Interviewer: How does a binder grip a surface where aromatic rings sit among positively charged side chains? That is the problem at this site on the cat flea's TRI1-like protein.

Target sequence: MGSRRHTRREAKSRTNSSTTLSEVLINEAKKKRAPRNSGIHKRYRLSPELAKLIGSNEPETRYNVVKLIWIQIKERKLQDPEDPAYIDCDEEFESVTGMVRLKGFTIMKYLNSHFWNR

Starting nanobody: EVQLVESGGGLVQPGGSLTLSCAASGSTSGIGNMAWYRQAPGKKRELVAGIHAGIFTSYMDSVKGRFTISRDNAKNSVYLQMNSLRAEDTAVYYCAALDIGDDDEEYWGQGTLVTVSS

Here is the predicted structure of the unmutated complex.
């Protein structure tokens, strides 16, 4: 599968003589031990503004950012009590999302510019 | 290429209960948020319940305490337990999923009808 574009050339070449099964397995293990940083496991550097909002200045996955954002939404009680599908952004959320009010289900769409390494 | 299939809708009397199920299949590893929406005839589609990052739940006010959303991550399924049903809960219920990978794609099921009537 051409994943989000990582090649799987991993251990494809053959040695030219008397390749043993254990050598093949070792080469495949070396290939599999390579770090993977793709899909939901990909870690991104975050803009300073987003990093401050969620309290983390290390690279983070998009999934973990969703988790940390929702911790902040709940702690700050930003869901509209009349329509909890919507988030009424406080000043810090507004400065990061560019919105005074947004749908919480798709909040990540307003954070995309803050994921650096795209 | 995520497909969502809802089930569990039907006719139920006021005060009754139903459990809606939604199974996600296909390339589901990027699904970070799932939700149930409903649309009654002549009304706008509205968020009923959402589950974010697999653990943080949100509910519209009118269903809080009566409905419970839950997710089985191993099966990539989301459920809506609906108790103490009322006539105003009559609607087509839709499952939605958000891929929180690079493209933030939204996926929707075909809907399942819930009718609450004596």
């Amino acid at each position: 599968m051409g994943s989000r574009r990582h090649t799987r050339r991993e251990a494809k070449s053959r040695t030219n003589s008397s390749t043993t099964l254990s050598e093949v397995l070792i080469n495949e293990a070396k290939k599999k031990r390579a770090p993977r940083n793709s899909g939901i496991h990909k870690r991104y550097r975050l803009s300073p503004e987003l990093a401050k909002l969620i309290g983390s200045n290390e690279p983070e996955t998009r999934y973990n950012v969703v988790k940390l954002i929702w911790i902040q939404i709940k702690e700050r009680k930003l869901q509209d009590p009349e329509d909890p599908a919507y988030i009424d952004c406080d000043e810090e959320f507004e400065s990061v999302t560019g919105m005074v009010r947004l749908k919480g289900f798709t909040i990540m769409k307003y954070l995309n510019s803050h994921f650096w390494n795209r | 290429e995520v497909q969502l299939v809802e089930s569990g809708g039907g006719l139920v009397q006021p005060g009754g209960s139903l459990t809606l199920s939604c199974a996600a299949s296909g390339s589901t590893s990027g699904i970070g948020n799932m939700a149930w929406y409903r649309q009654a005839p002549g009304k706008k589609r509205e968020l009923v319940a959402g589950i974010h990052a697999g653990i943080f739940t949100s509910y519209m006010d009118s269903v809080k305490g009566r409905f419970t959303i839950s997710r089985d991550n191993a099966k990539n399924s989301v459920y809506l337990q609906m108790n103490s049903l009322r006539a105003e809960d009559t609607a087509v219920y839709y499952c939605a999923a958000l891929d929180i990978g690079d493209d933030d794609e939204e996926y929707w099921g075909q809907g399942t009808l819930v009718t609450v009537s004596s």

Designer: It has to cover the rings while leaving the charges either partnered or in water. Every structure and outcome here is computed, not measured, with each effect inferred by comparing modelled interfaces. Each step alters the current lead, the best binder so far. Numbering runs sequentially along each chain, not by an antibody scheme.

Interviewer: What is the expected outcome of Leu98Pro, relative to the starting design?

Designer: Binding is likely much impaired. Leu98, in CDR3, lies against the target's Phe105 and Thr106, and with proline there is no reliable binding pose. Proline has less reach and restricts the backbone, so it may both remove packing and distort the loop.

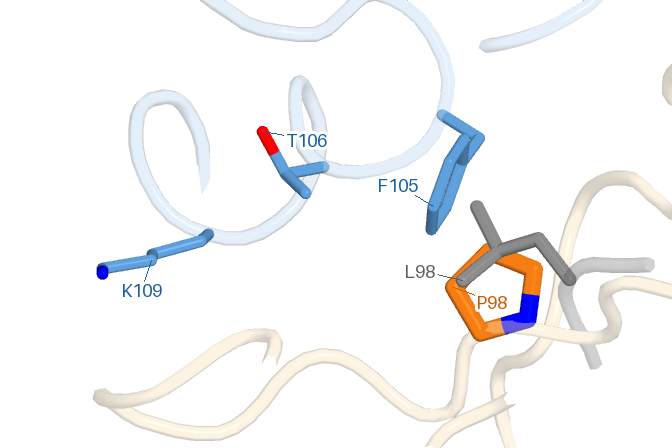
Leu98Pro, with the old side chain gray, the new one orange, and target residues Phe105, Thr106 and Lys109 blue. These views use one predicted model apiece and draw its polar contacts as dashes; some don't hold up in repeat predictions, and the text doesn't count them.

Interviewer: Should I expect Ala53Tyr/Ala96Phe to leave binding intact, or change it?

Designer: Expect a large change for the worse. Ala53, in CDR2, nestles against target Val66 and Lys67, its backbone hydrogen-bonded to Tyr63. Ala96, in CDR3, touches target Phe105. The variant cannot be placed with confidence, perhaps through crowding, but this step cannot say which ring is responsible.

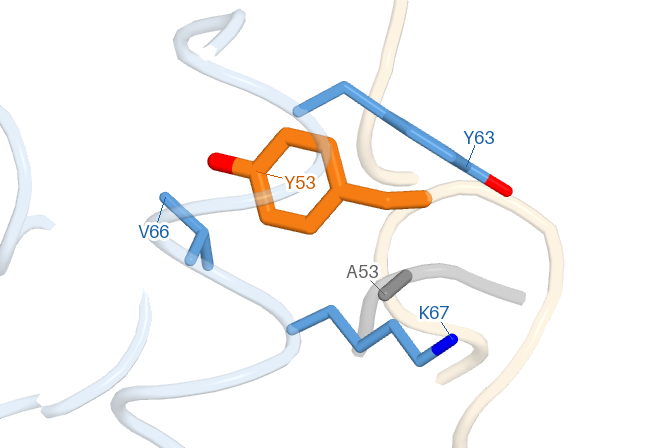
Ala53Tyr beside target Tyr63, Val66 and Lys67.

Interviewer: Does the Asn33Trp variant bind more tightly than the current lead?

Designer: No, it is predicted to bind far less tightly. Asn33, in CDR1, both touches target Phe105 and hydrogen-bonds to its backbone. Tryptophan yields no dependable pose, plausibly because its bulky indole cannot reproduce the small amide's bond in that space.

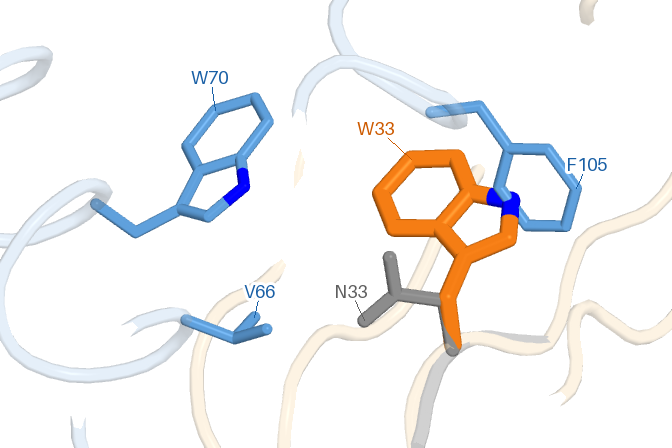
Asn33Trp overlaid on the earlier pose, with target Val66, Trp70 and Phe105.

Interviewer: Tighter or looser binding after Ala53Phe?

Designer: Much looser, by prediction. Alanine's close fit against the target helix bearing Val66 and Lys67 gives way to an uncertain pose. There seems to be no room for a ring, so the earlier tyrosine here could have been damaging by itself.

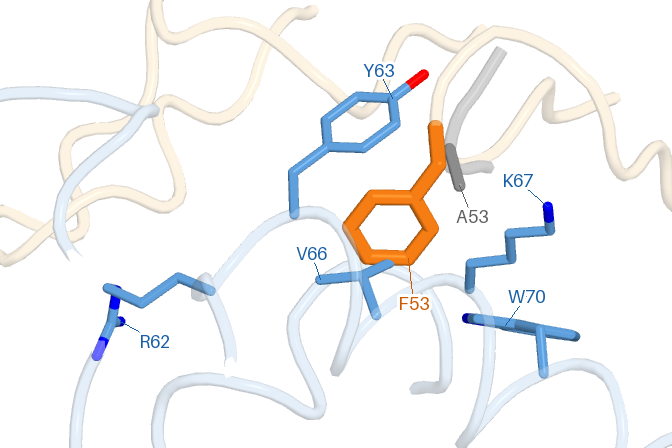
Ala53Phe overlaid on the earlier pose, with target Tyr63, Val66 and Lys67.

Interviewer: Does His52Tyr hurt or help?

Designer: It helps predicted binding, and this variant becomes the current lead. Both side chains at this CDR2 position rest against target Trp70 and Phe105. Since the partners are unchanged, the reason is an inference: tyrosine's larger ring may cover those aromatics better.

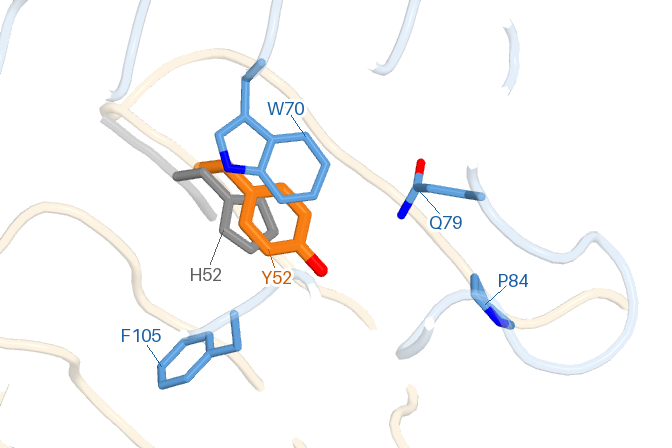
His52Tyr among target Trp70, Gln79, Pro84 and Phe105.

Interviewer: For Asp104Ala, which way does binding move?

Designer: Downward in the prediction, so the current lead stands. Asp104, in CDR3, forms a salt bridge with target Arg62, hydrogen-bonds to Asn112, and touches Met108 and Lys109. Alanine keeps no stable contact, and losing the carboxylate's interactions probably explains the drop.

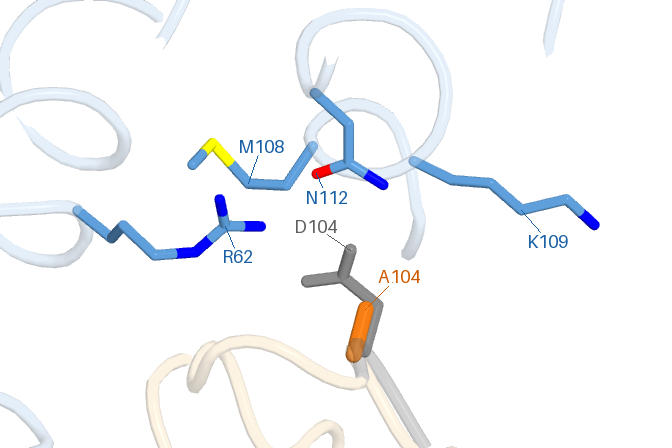
Asp104Ala with target Arg62, Met108, Lys109 and Asn112.

Interviewer: How is Phe56Val/Asp104Ala expected to compare with the current lead?

Designer: Binding is likely improved, and both substitutions carry forward. In CDR2, Phe56 contacts target Trp70, Ile71 and Lys74, while valine keeps Trp70 and Lys74. Ala104 again has no steady partner. Elsewhere, binder Ala53 gains packing against target Tyr63, the backbone of binder Gly54 hydrogen-bonds to that tyrosine, and binder Glu106 gains a salt bridge to target Lys103. Because Asp104Ala alone is unfavorable, the credit appears to be valine's. Its smaller size may let CDR2 settle closer.

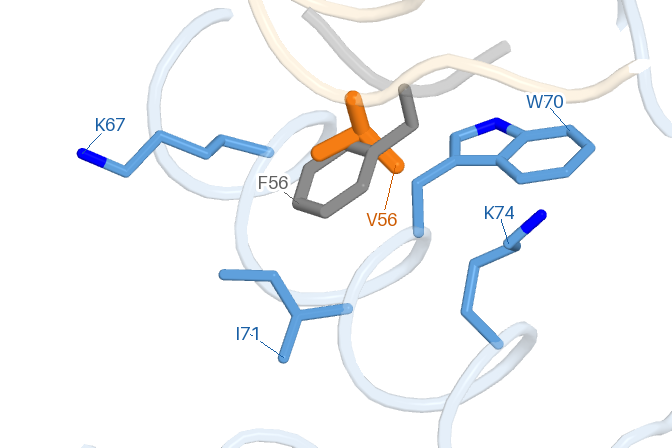
Phe56Val with target Lys67, Trp70, Ile71 and Lys74.

Interviewer: Should Ala97Gln leave binding intact?

Designer: No, modelled binding becomes far worse. Ala97, in CDR3, only grazes target Phe105, yet glutamine leaves no trustworthy pose. The contacts do not explain this, though a longer side chain might disturb the base of the loop.

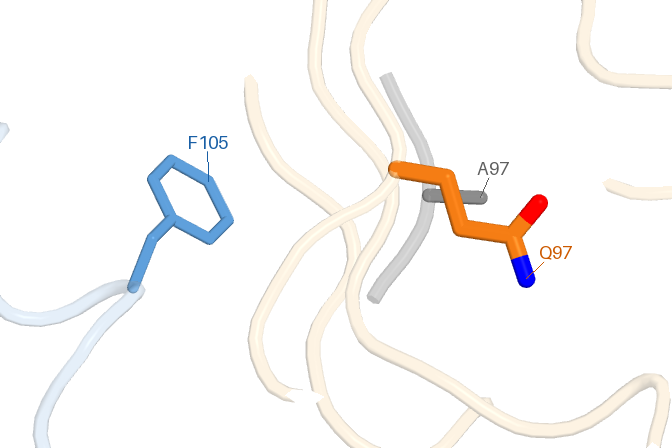
Ala97Gln near target Phe105.

Interviewer: Does Ile100Leu make the binding tighter?

Designer: No, it is predicted to be about as tight, so isoleucine stays. Ile100, in CDR3, leans on target Tyr63 and Val66, with a backbone hydrogen bond to Arg62. Leucine touches all of these, but the pose shifts and binder residues 100 and 101 lose their backbone bonds to that arginine. The gains and losses may cancel.

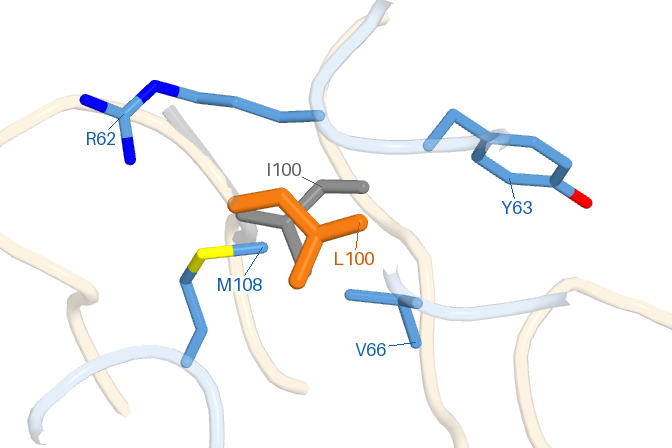
Ile100Leu with target Arg62, Tyr63, Val66 and Met108.

Interviewer: Tighter or looser after Gly32Glu/Ile100Gln?

Designer: Far looser, as computed. Gly32, in CDR1, just brushes target Tyr63, while Ile100 covers that ring and target Val66. The variant has no settled pose. Polar groups may suit this patch poorly, but the substitutions' effects cannot be separated.

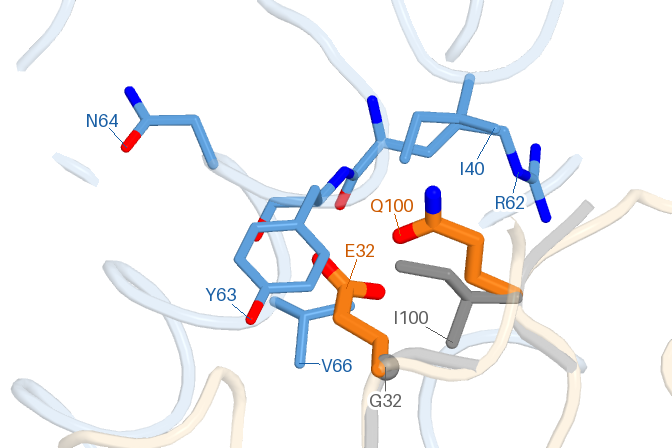
Gly32Glu/Ile100Gln overlaid on the earlier pose, with target Arg62, Tyr63 and Val66.

Interviewer: Say whether Ile100Glu hurts or helps.

Designer: It hurts predicted binding greatly, leaving no credible pose. Although target Arg62 is nearby, this side chain's job seems to be covering target Tyr63 and Val66. Leucine can do that, whereas a carboxylate is costly to pull out of water.

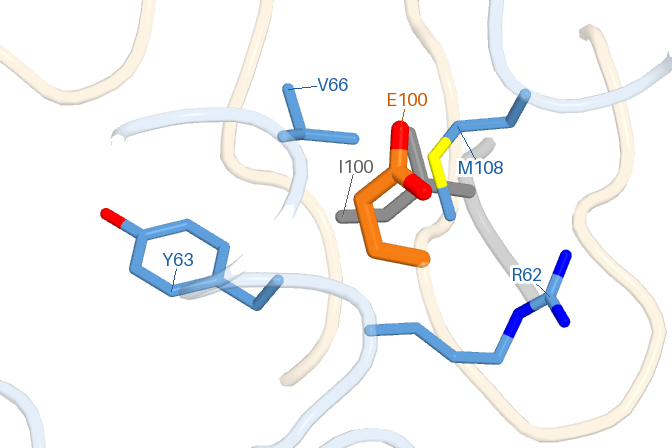
Ile100Glu with target Arg62, Tyr63, Val66 and Met108.

Interviewer: In which direction does Asp102Gln take binding?

Designer: Upward in the model, making this the current lead. Asp102, in CDR3, hydrogen-bonds to target Tyr44. Glutamine instead lies against target Asn112 and makes a backbone hydrogen bond with it. Binder residues 100 and 101 lose their backbone bonds to target Arg62, while Ile100 gains packing there. The loop may simply sit better this way.

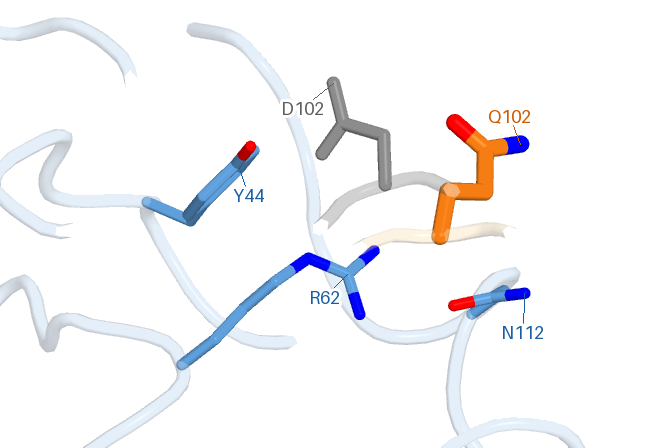
Asp102Gln with target Tyr44, Arg62 and Asn112.

Interviewer: What is the expected outcome of Glu106Tyr?

Designer: Binding is likely much weaker than the current lead's. Both residues at this CDR3 position touch target Phe105 and Thr106, but only glutamate forms the salt bridge to Lys103. That suggests the charge pairing matters.

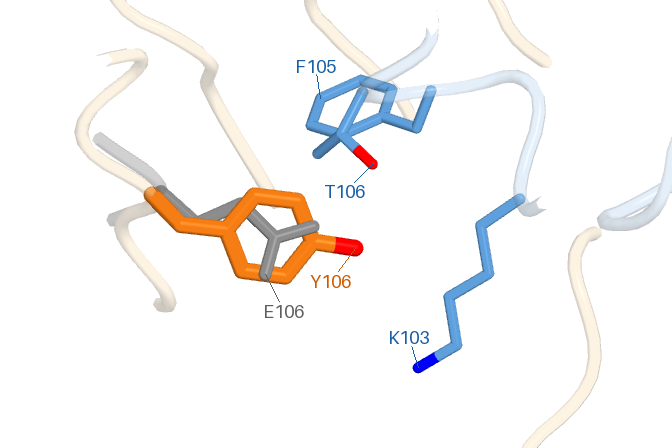
Glu106Tyr with target Lys103, Phe105 and Thr106.

Interviewer: Would Ile31Leu/Glu106Asp preserve binding, or change it?

Designer: Change it, and much for the worse in the prediction. Ile31, in CDR1, makes only glancing contact with target Tyr63, whereas Glu106 pairs with target Lys103. No reliable pose remains. Aspartate may be too short, or leucine may reshape CDR1, and neither is tested alone.

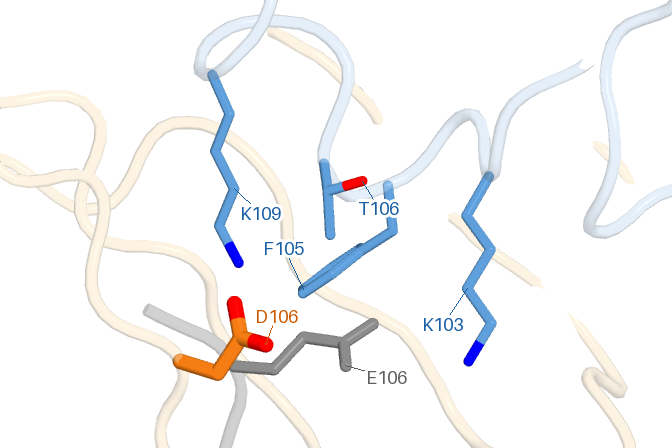
Glu106Asp with target Lys103, Phe105, Thr106 and Lys109.

Interviewer: Does Tyr52Trp/Gln102Asp bind more tightly than the current lead?

Designer: No, far less tightly, as modelled. Tyr52 sits against target Trp70 and Phe105, and Gln102 against target Asn112, but the variant has no convincing pose. Restoring Asp102 alone would just return the previous lead, which does dock. That points to tryptophan, probably too large for the space.

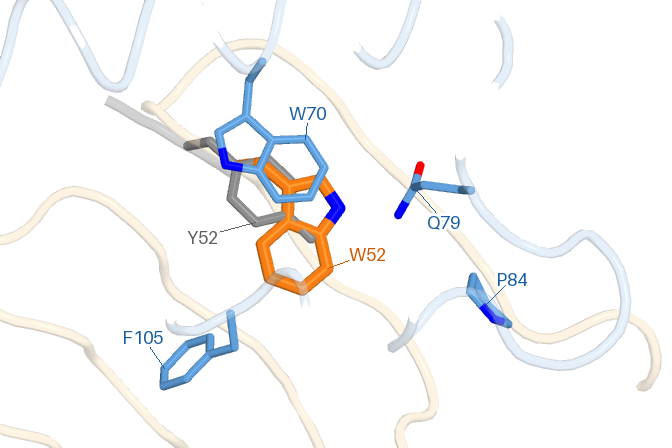
Tyr52Trp among target Trp70, Gln79, Pro84 and Phe105.

Interviewer: Tighter or looser with Ala53Lys?

Designer: Much looser is the expectation. Ala53 fits against target Tyr63, Val66 and Lys67, and lysine leaves the pose undetermined. Charge repulsion may contribute, but size better explains why neutral phenylalanine also fares badly.

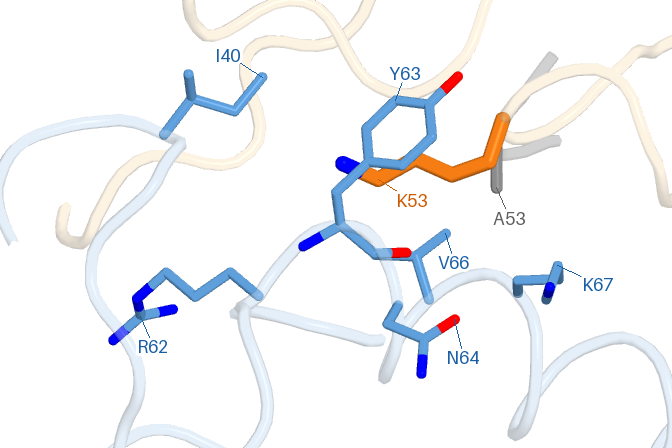
Ala53Lys overlaid on the earlier pose, with target Arg62, Tyr63, Val66 and Lys67.

Interviewer: Does Gly32Tyr/Ser58Asn help or hurt?

Designer: It hurts computed binding severely, despite adding contacts. Where glycine scarcely reaches the target, Tyr32 meets its Tyr63 and Val66. In CDR2, Asn58 keeps serine's hydrogen bond to target Gln79, adds one to Lys74, and touches Trp70. However, binder Ile100 loses contact with target Val66. Tyrosine may displace it, though neither substitution can be singled out.

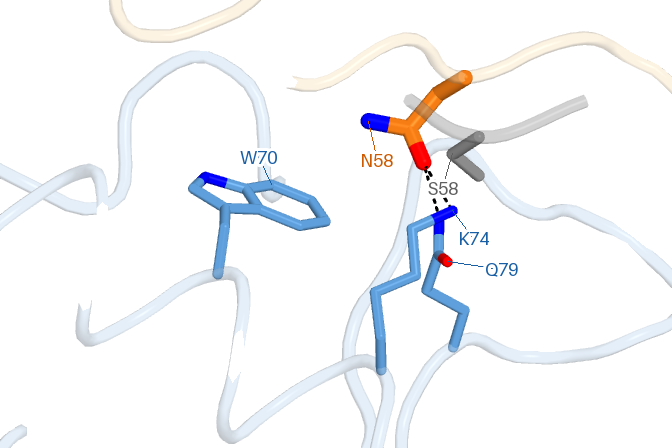
Ser58Asn with target Trp70, Lys74 and Gln79.

Interviewer: Which design is best overall?

Designer: The one carrying His52Tyr/Phe56Val/Asp102Gln/Asp104Ala. It is predicted to bind far better than the start, with a confidently modelled interface.

Its sequence: EVQLVESGGGLVQPGGSLTLSCAASGSTSGIGNMAWYRQAPGKKRELVAGIYAGIVTSYMDSVKGRFTISRDNAKNSVYLQMNSLRAEDTAVYYCAALDIGQDAEEYWGQGTLVTVSS

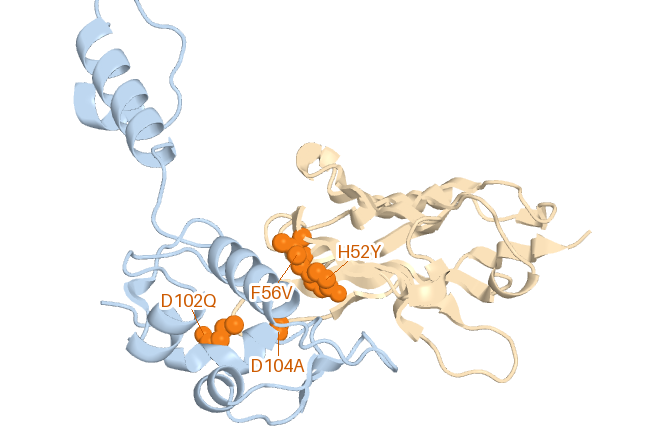
The whole final complex, with the target pale blue, the binder pale orange, and side chains that differ from the start as orange spheres.

Interviewer: What does this target want from a binder?

Designer: The predictions favor enclosing target Phe105 with the binder's Asn33, Ala35, Tyr52, Ala96, Leu98 and Glu106. That calls for a small hydrogen-bonding amide at 33, tyrosine over histidine or tryptophan at 52, leucine over proline at 98, and glutamate at 106 to reach target Lys103.

Along the target helix from Arg62 to Lys74, they favor a tiny alanine at binder position 53, a compact valine at 56, and a branched hydrophobic residue at 100. Neutral glutamine is preferred to aspartate at 102, while Ala104 is carried along without evidence of a benefit of its own.

They argue against bulk at 33, 53 and 97, against negative charge at 100, and against assuming that extra contacts make a better fit.